# Binder mutants against a Mesorhizobium nucleoside diphosphate kinase regulator

Target, the nucleoside diphosphate kinase regulator from Mesorhizobium: MQNNTKTRRKPNIRISQSDHARLSALASTFAARNPEASDELLAELERARIVADGWVSAGTVRMGSTVTFKPDTGDRKTVTLVFPGDADISEGKVSILTPIGTALIGLSAGQSIMWTARDGRRHELLVLAVSQPAPEGDAADRRAPASSTIAAGV

Starting minibinder: GLRREYRRAYRRARRLMEGSDDWEEIKRFFSSVARAIEAGDIERLERIVERFADLAEFFFPEDVLRILRRFRRFVRRVARRRRRRAR

Co-folded model of the target and the binder:
């Protein structure tokens, strides 16, 4: 016998303060133009736990993550989660303002989730791998001195 | 030909999708297809269409998917003919 608390429910996601702020603003901006997508994103953000920047696990899907997943309908796919201005399905760049984009944020490898396509069909996907974009360049010394003296270290 | 099939697919998809949340996504696809057709770049056209079709089921309803599958079938035929002639 199975009760509802044993099924794979998506936990409240953890989201960085900066991503939460940016995604909240996005949902507000697109509320009139993309009402269904904006409502779905807002629902995720309202139940999310906001954490400091840098406290989201490296294995957790966030904005910019590349996600490999296996849908119930076929072979694995790889997509990158982006803001709408960068979306391009032919390049695998999936907007957060889509049902699958909103379903992916906050997941980690090994998690499955059910989501509903726009035609009302329910789908299941399993996250297989998450990789993050390269960190913004640390300008770790553009003063790269060629022949600078060696440190007498030891 | 290819231009005629493009216009047919575009007009049908617009009729179904214009005003929806996903119209910009499919409009971008059609713009990329048009540029590849104008350039005569059949290999690029095939790549755009195959990559888009690979993910389309997660975004679009069945009536739109049917339009895309018909267009992909036509593009595949054109690409095969081109490869045969190049030999």
């Amino acid at each position: 016998m199975q009760n509802n608390t044993k099924t794979r429910r998506k936990p409240n996601i953890r989201i960085s303060q900066s991503d939460h702020a940016r995604l909240s603003a996005l949902a507000s901006t697109f509320a009139a133009r993309n009402p269904e997508a904006s409502d779905e994103l807002l629902a995720e953000l309202e139940r999310a736990r906001i954490v400091a920047d840098g406290w989201v696990s490296a294995g957790t899907v966030r904005m910019g993550s590349t996600v490999t997943f296996k849908p119930d309908t076929g072979d694995r796919k790889t997509v990158t989660l982006v803001f709408p201005g960068d979306a391009d399905i032919s390049e695998g760049k999936v907007s957060i303002l889509t049902p699958i984009g909103t379903a992916l944020i906050g997941l980690s490898a090994g998690q499955s989730i059910m989501w509903t396509a726009r035609d009302g069909r329910r789908h299941e996907l399993l996250v297989l791998a998450v990789s993050q974009p390269a960190p913004e360049g640390d300008a770790a010394d553009r003063r790269a001195p060629a022949s600078s003296t060696i440190a007498a270290g030891v | 030909g290819l231009r005629r099939e493009y216009r047919r697919a575009y007009r049908r998809a617009r009729r179904l999708m214009e005003g929806s949340d996903d119209w910009e996504e499919i409009k971008r696809f059609f713009s990329s297809v048009a540029r590849a057709i104008e350039a005569g770049d059949i290999e690029r056209l095939e790549r755009i269409v195959e990559r888009f079709a690979d993910l389309a089921e997660f975004f679009f309803p069945e009536d739109v998917l049917r339009i895309l599958r018909r267009f992909r079938r036509f593009v595949r035929r054109v690409a095969r003919r081109r490869r045969r002639r190049a030999r």

All structures and binding outcomes here are computed predictions, not experimental measurements.

## Arg51Gly, Phe59Leu, Pro61Asp

This mutant is predicted to bind much more loosely than the starting design, which remains the current lead. Gly51 gives up a salt bridge to target Glu91, and Asp61 only grazes target Asp119, where proline rested. Leu59 keeps target Ile89 and Thr98 but no longer reaches Val94 and Ile100, suggesting that leucine underfills this largely hydrophobic site. The binder also loses its Leu55 contact with target Lys77 and its Glu57 hydrogen bond to target Thr73.

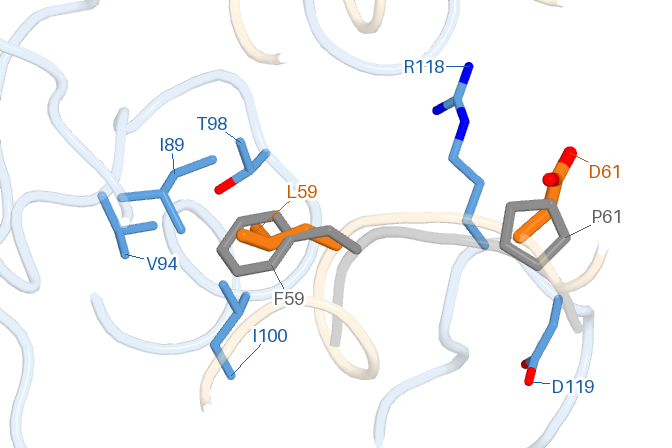
Phe59Leu and Pro61Asp near target Ile89, Val94, Ile100 and Asp119, with old side chains in gray, new ones in orange and target residues in blue. Throughout, dashed lines are the polar contacts of just the one model drawn; only those that persist from model to model count as bonds in the text.

## Arg28Leu, Phe52Tyr, Pro61Asp

Adding these changes is expected to make binding far weaker. Leucine cannot replace the hydrogen bond from Arg28 to the backbone of target Ala87, and contact with target Asp88 goes too. Tyr52 meets target Ile89 as phenylalanine did, but binder Phe60 loses that residue, and Asp61 has no lasting partner.

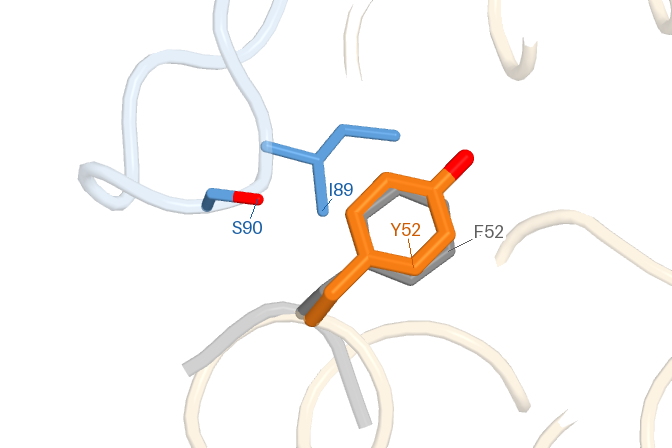
Phe52Tyr beside target Ile89 and Ser90, with the old binder superimposed on the new pose.

## Leu55Gln, Glu57Tyr, Phe59Trp

In predicted binding, this mutant is far inferior to the current lead. It has no reliable placement, so only the old contacts offer clues. Leu55 lies against target Lys77, Val79 and Ile89, where glutamine may be too polar. Tryptophan may crowd the Phe59 site, and Glu57Tyr removes the carboxylate that hydrogen-bonds to target Thr73.

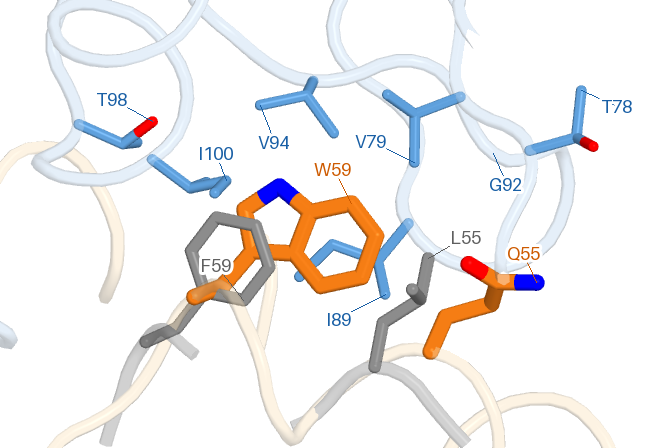
Phe59Trp and Leu55Gln near target Val79, Ile89, Val94 and Ile100.

## Asp21Pro, Glu24Arg, Phe58Pro

With these changes installed, the design is expected to be a much poorer binder, and its position on the target is uncertain. Binder Asp21 originally touches target Asn34 and Arg118, while Glu24 has no regular partner. Phe58 nestles among target Phe69, Pro71, Lys77, Ile100 and Trp115. Proline there removes the aromatic ring and may also distort the binder's third helix.

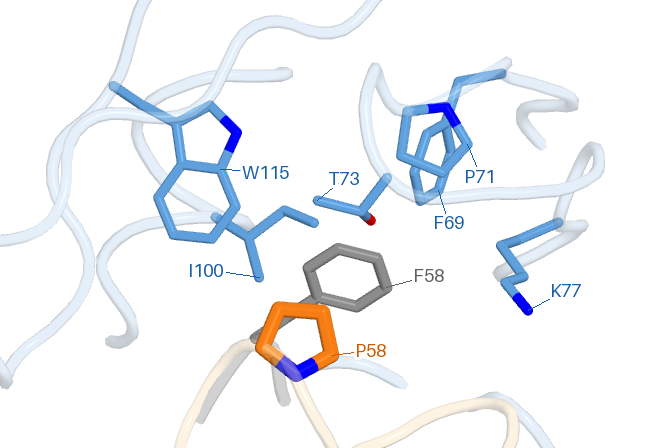
Phe58Pro near target Phe69, Pro71 and Trp115, with the mutant superimposed on the earlier design's pose.

## Asp21Pro, Ile48Thr, Arg51Gly

The model estimates that these changes boost binding, and all three are carried forward in the new lead. Pro21, in a binder loop, keeps target Asn34 and loses Arg118, while removing a negative charge close to target Glu36. Thr48 preserves a backbone hydrogen bond to target Ser90, and Gly51 forfeits the bridge to target Glu91. Relief of charge repulsion may contribute, but no change is tested alone.

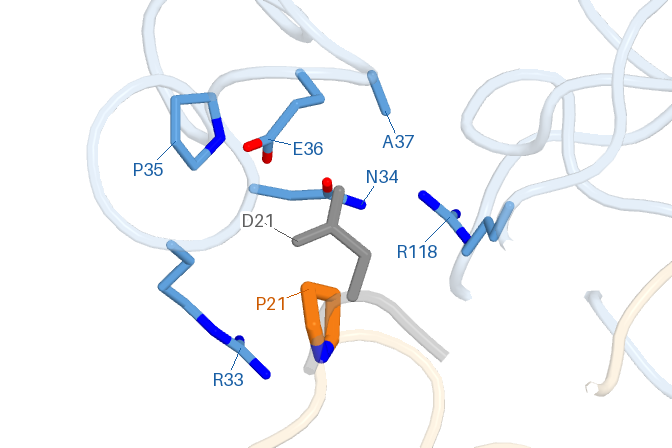
Asp21Pro beside target Asn34, Glu36 and Arg118.

## Pro21Leu, Glu25Asp, Pro61Val

This mutant is predicted to bind more loosely than the current lead. Leu21, Asp25 and Val61 keep their predecessors' target partners, respectively Asn34, Ile89 and Asp119, so the contacts do not explain the decline.

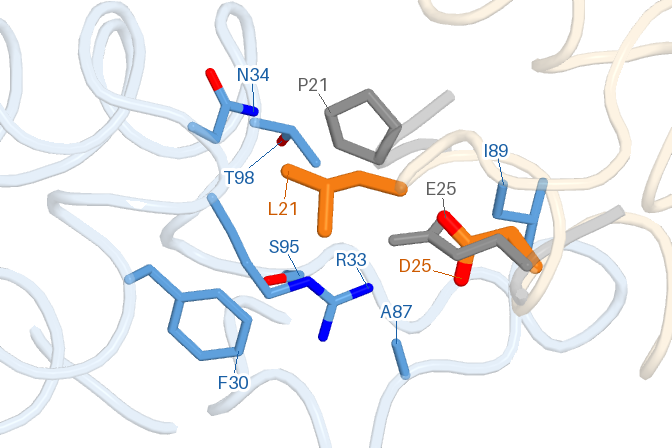
Pro21Leu and Glu25Asp near target Asn34, Ala87 and Ile89.

## Phe58Leu, Phe59Leu, Pro61Asp

These changes are expected to weaken binding. Leu58 retains target Phe69, Lys77 and Trp115 but loses Pro71, Ile100 and His123. Leu59 again falls short of target Val94 and Ile100, and Asp61 finds no stable partner. Binder Leu55 gains target Gly92, while binder Asp54 no longer lies against target Lys77. With neither leucine reaching target Ile100, poorer hydrophobic filling is a plausible cause.

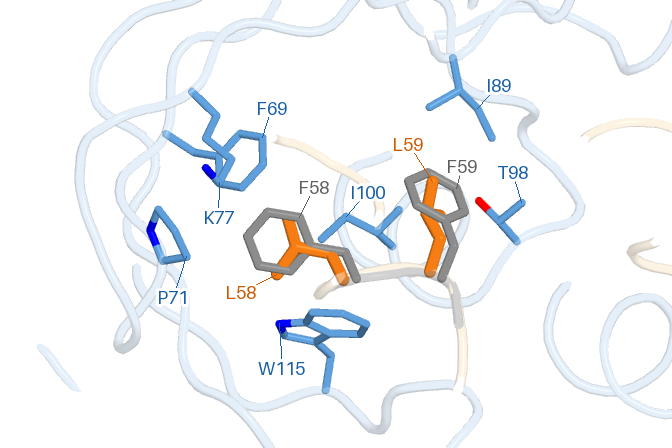
Phe58Leu and Phe59Leu near target Phe69, Ile89, Ile100 and Trp115.

## Met17Glu, Ser31Gly, Phe58Leu

As modelled, this mutant is a far weaker binder than the current lead. Glu17 forms a new salt bridge to target Arg118, which binder Pro61 now also touches, but Leu58 again loses target Pro71, Ile100 and His123. Binder position 31 has no persistent target contact either way, though glycine may destabilize its helix. The new bridge apparently cannot offset these costs.

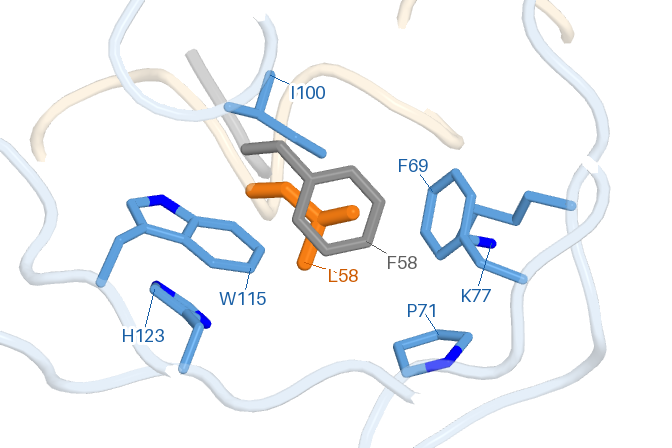
Phe58Leu among target Phe69, Pro71, Ile100, Trp115 and His123.

## Glu25Arg, Phe29Tyr, Leu65Phe

With these changes, the design is predicted to bind far less well, and it adopts no dependable pose. In the current lead, Glu25 rests against target Ile89, while Phe29 and Leu65 only brush target Ser90 and Arg121, respectively. Charge reversal or added bulk could be responsible, but the contacts do not settle it.

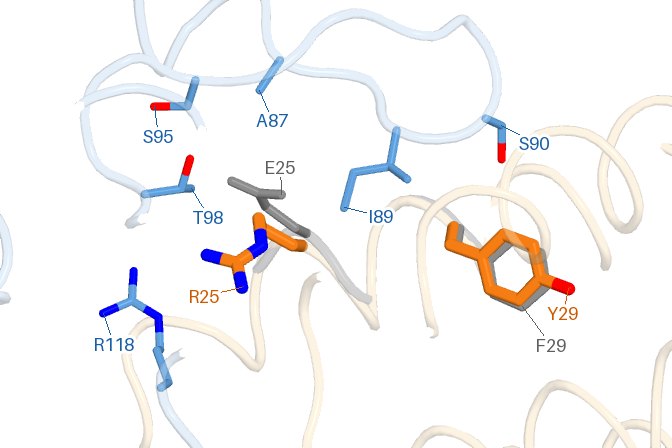
Glu25Arg and Phe29Tyr near target Ile89, Ser90 and Arg118, with the mutant overlaid on the earlier design's pose.

## Phe58Tyr, Phe59Leu, Leu65Met

The model estimates that these changes greatly diminish binding. Tyr58 gains a hydrogen bond to the backbone of target Thr73 but loses Phe69, Ile100 and His123, perhaps because its hydroxyl shifts the ring. Leu59 once more misses target Val94 and Ile100. Met65 drops a faint contact with target Arg121, and binder Pro61 leaves target Asp119.

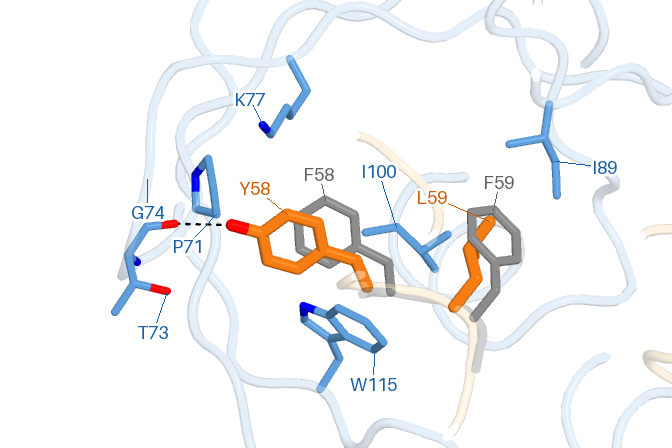
Phe58Tyr and Phe59Leu near target Thr73, Ile89, Ile100 and Trp115.

## Arg28Ser, Gly51Arg, Glu62Asp

This mutant is predicted to bind much more loosely than the current lead. Arg51 restores contact with target Ser90 and the bridge to Glu91, but the short Ser28 loses the hydrogen bond to target Ala87 and only skims Asp88. Asp62 sheds marginal contacts with target Asp119 and Arg121, and binder Pro61 also loses target Asp119. Both Arg28 replacements accompany large predicted losses, suggesting that its hydrogen bond matters more than the Arg51 bridge.

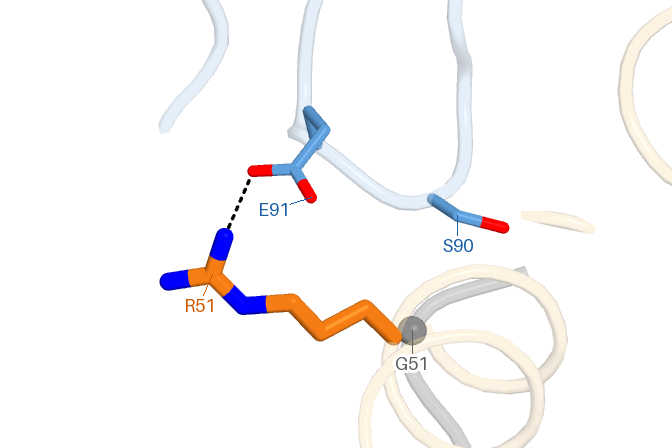
Gly51Arg beside target Ser90 and Glu91.

## Glu24Arg, Phe59Tyr, Phe60His

Adding these changes is expected to weaken binding sharply, and the mutant cannot be placed with confidence. Binder Phe59 and Phe60 both meet target Ile89 in the current lead, and more polar rings may suit that aliphatic surface poorly. Glu24 has no sustained target contact, so the effect of reversing its charge is unclear.

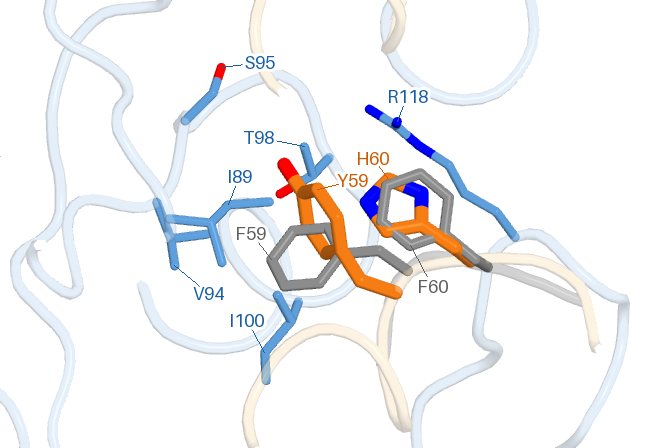
Phe59Tyr and Phe60His near target Ile89, Val94, Thr98 and Ile100.

## Gly51Ala, Asp54Phe, Phe58Asp

In predicted binding, this mutant falls far below the current lead, again without a trustworthy pose. Gly51Ala adds only a methyl group near target Ile89 and Ser90. Asp54Phe removes the charge that pairs with target Lys77, and Phe58Asp would put a carboxylate into the hydrophobic site lined by target Phe69, Ile100 and Trp115. Either could be costly.

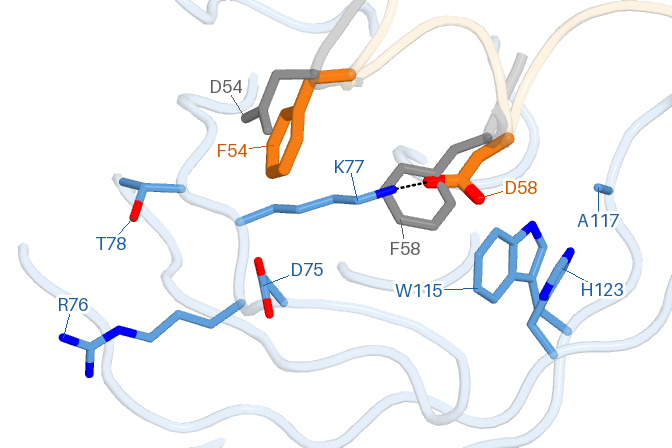
Phe58Asp and Asp54Phe near target Lys77, Trp115 and His123.

## Tyr6Phe, Pro21Asp, Ala53Met

With these changes installed, the design is expected to be a roughly equivalent binder, and the current lead is kept. Binder positions 6 and 53 have no lasting target contacts before or after. Asp21 keeps target Asn34 and forms a salt bridge to Arg118. Its return at no evident cost cautions against crediting the earlier gain to Pro21 alone.

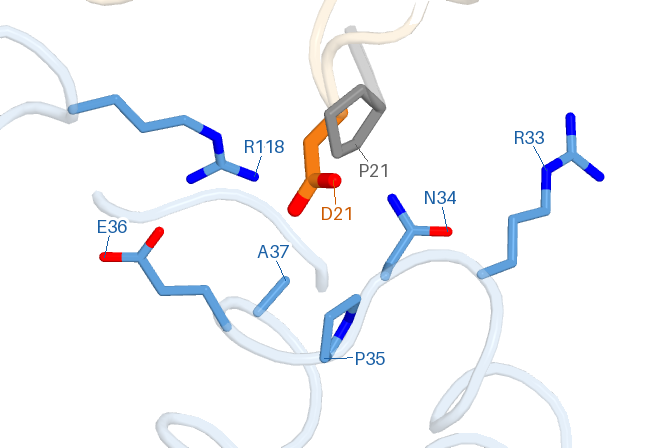
Pro21Asp beside target Asn34, Glu36 and Arg118.

## Met17Glu, Asp22Met, Pro61Asp

The model estimates that these changes improve binding, and all three enter the new lead. The salt bridge to target Arg118 passes from binder Asp22 to Glu17, while Met22 lightly touches target Ile89, Thr98 and Arg118. Asp61 sits near the like-charged target Asp119, and binder Phe60 loses target Ile89, so the contacts do not fully explain the gain. Met17Glu and Pro61Asp also occur in poorer mutants, but always alongside replacement of Arg28, Phe58 or Phe59.

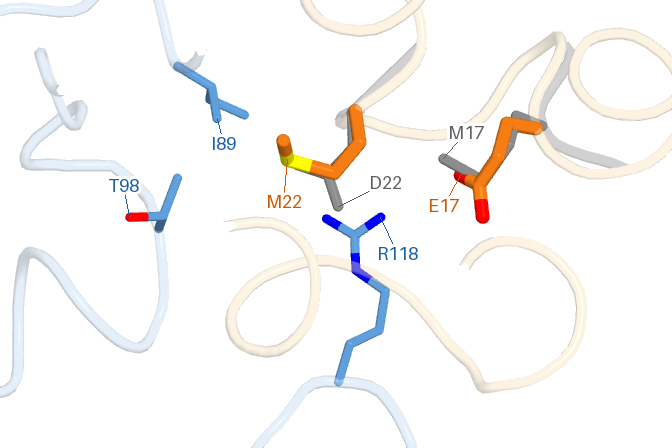
Asp22Met and Met17Glu near target Ile89, Thr98 and Arg118.

## What the predictions favor

The best design overall carries Met17Glu, Asp21Pro, Asp22Met, Ile48Thr, Arg51Gly and Pro61Asp. It has a confidently modelled interface and is predicted to bind better than the start.

Final sequence: GLRREYRRAYRRARRLEEGSPMWEEIKRFFSSVARAIEAGDIERLERTVEGFADLAEFFFDEDVLRILRRFRRFVRRVARRRRRRAR

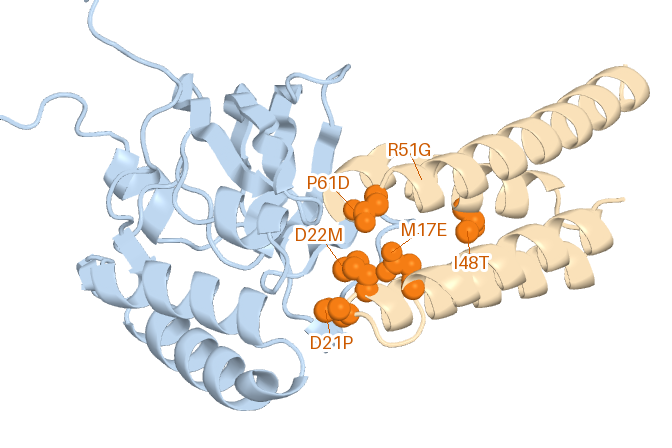
The final complex, with the target in pale blue, the binder in pale orange and side chains that differ from the start as orange spheres.

The predictions favor a hydrophobic center on the binder's third helix: Phe58 against target Phe69, Pro71, Ile100 and Trp115, Phe59 against target Ile89, Val94, Thr98 and Ile100, and Leu55 against target Val79 and Ile89. Every mutant replacing one of these fares worse, although always with other changes present.

Around this center, the favored binder keeps Glu25 and Phe52 against target Ile89, and long, polar Arg28 at the backbone of target Ala87. It presents acidic side chains to the target: Asp54 to Lys77, Glu57 to Thr73, and one at position 17 or 22 to Arg118. Binder positions 21, 48, 51 and 61 accept some variation.

The predictions argue against smaller, bulkier or more polar substitutes for Phe58 and Phe59, against shortening Arg28, and against trading hydrophobic fit for an extra salt bridge or hydrogen bond.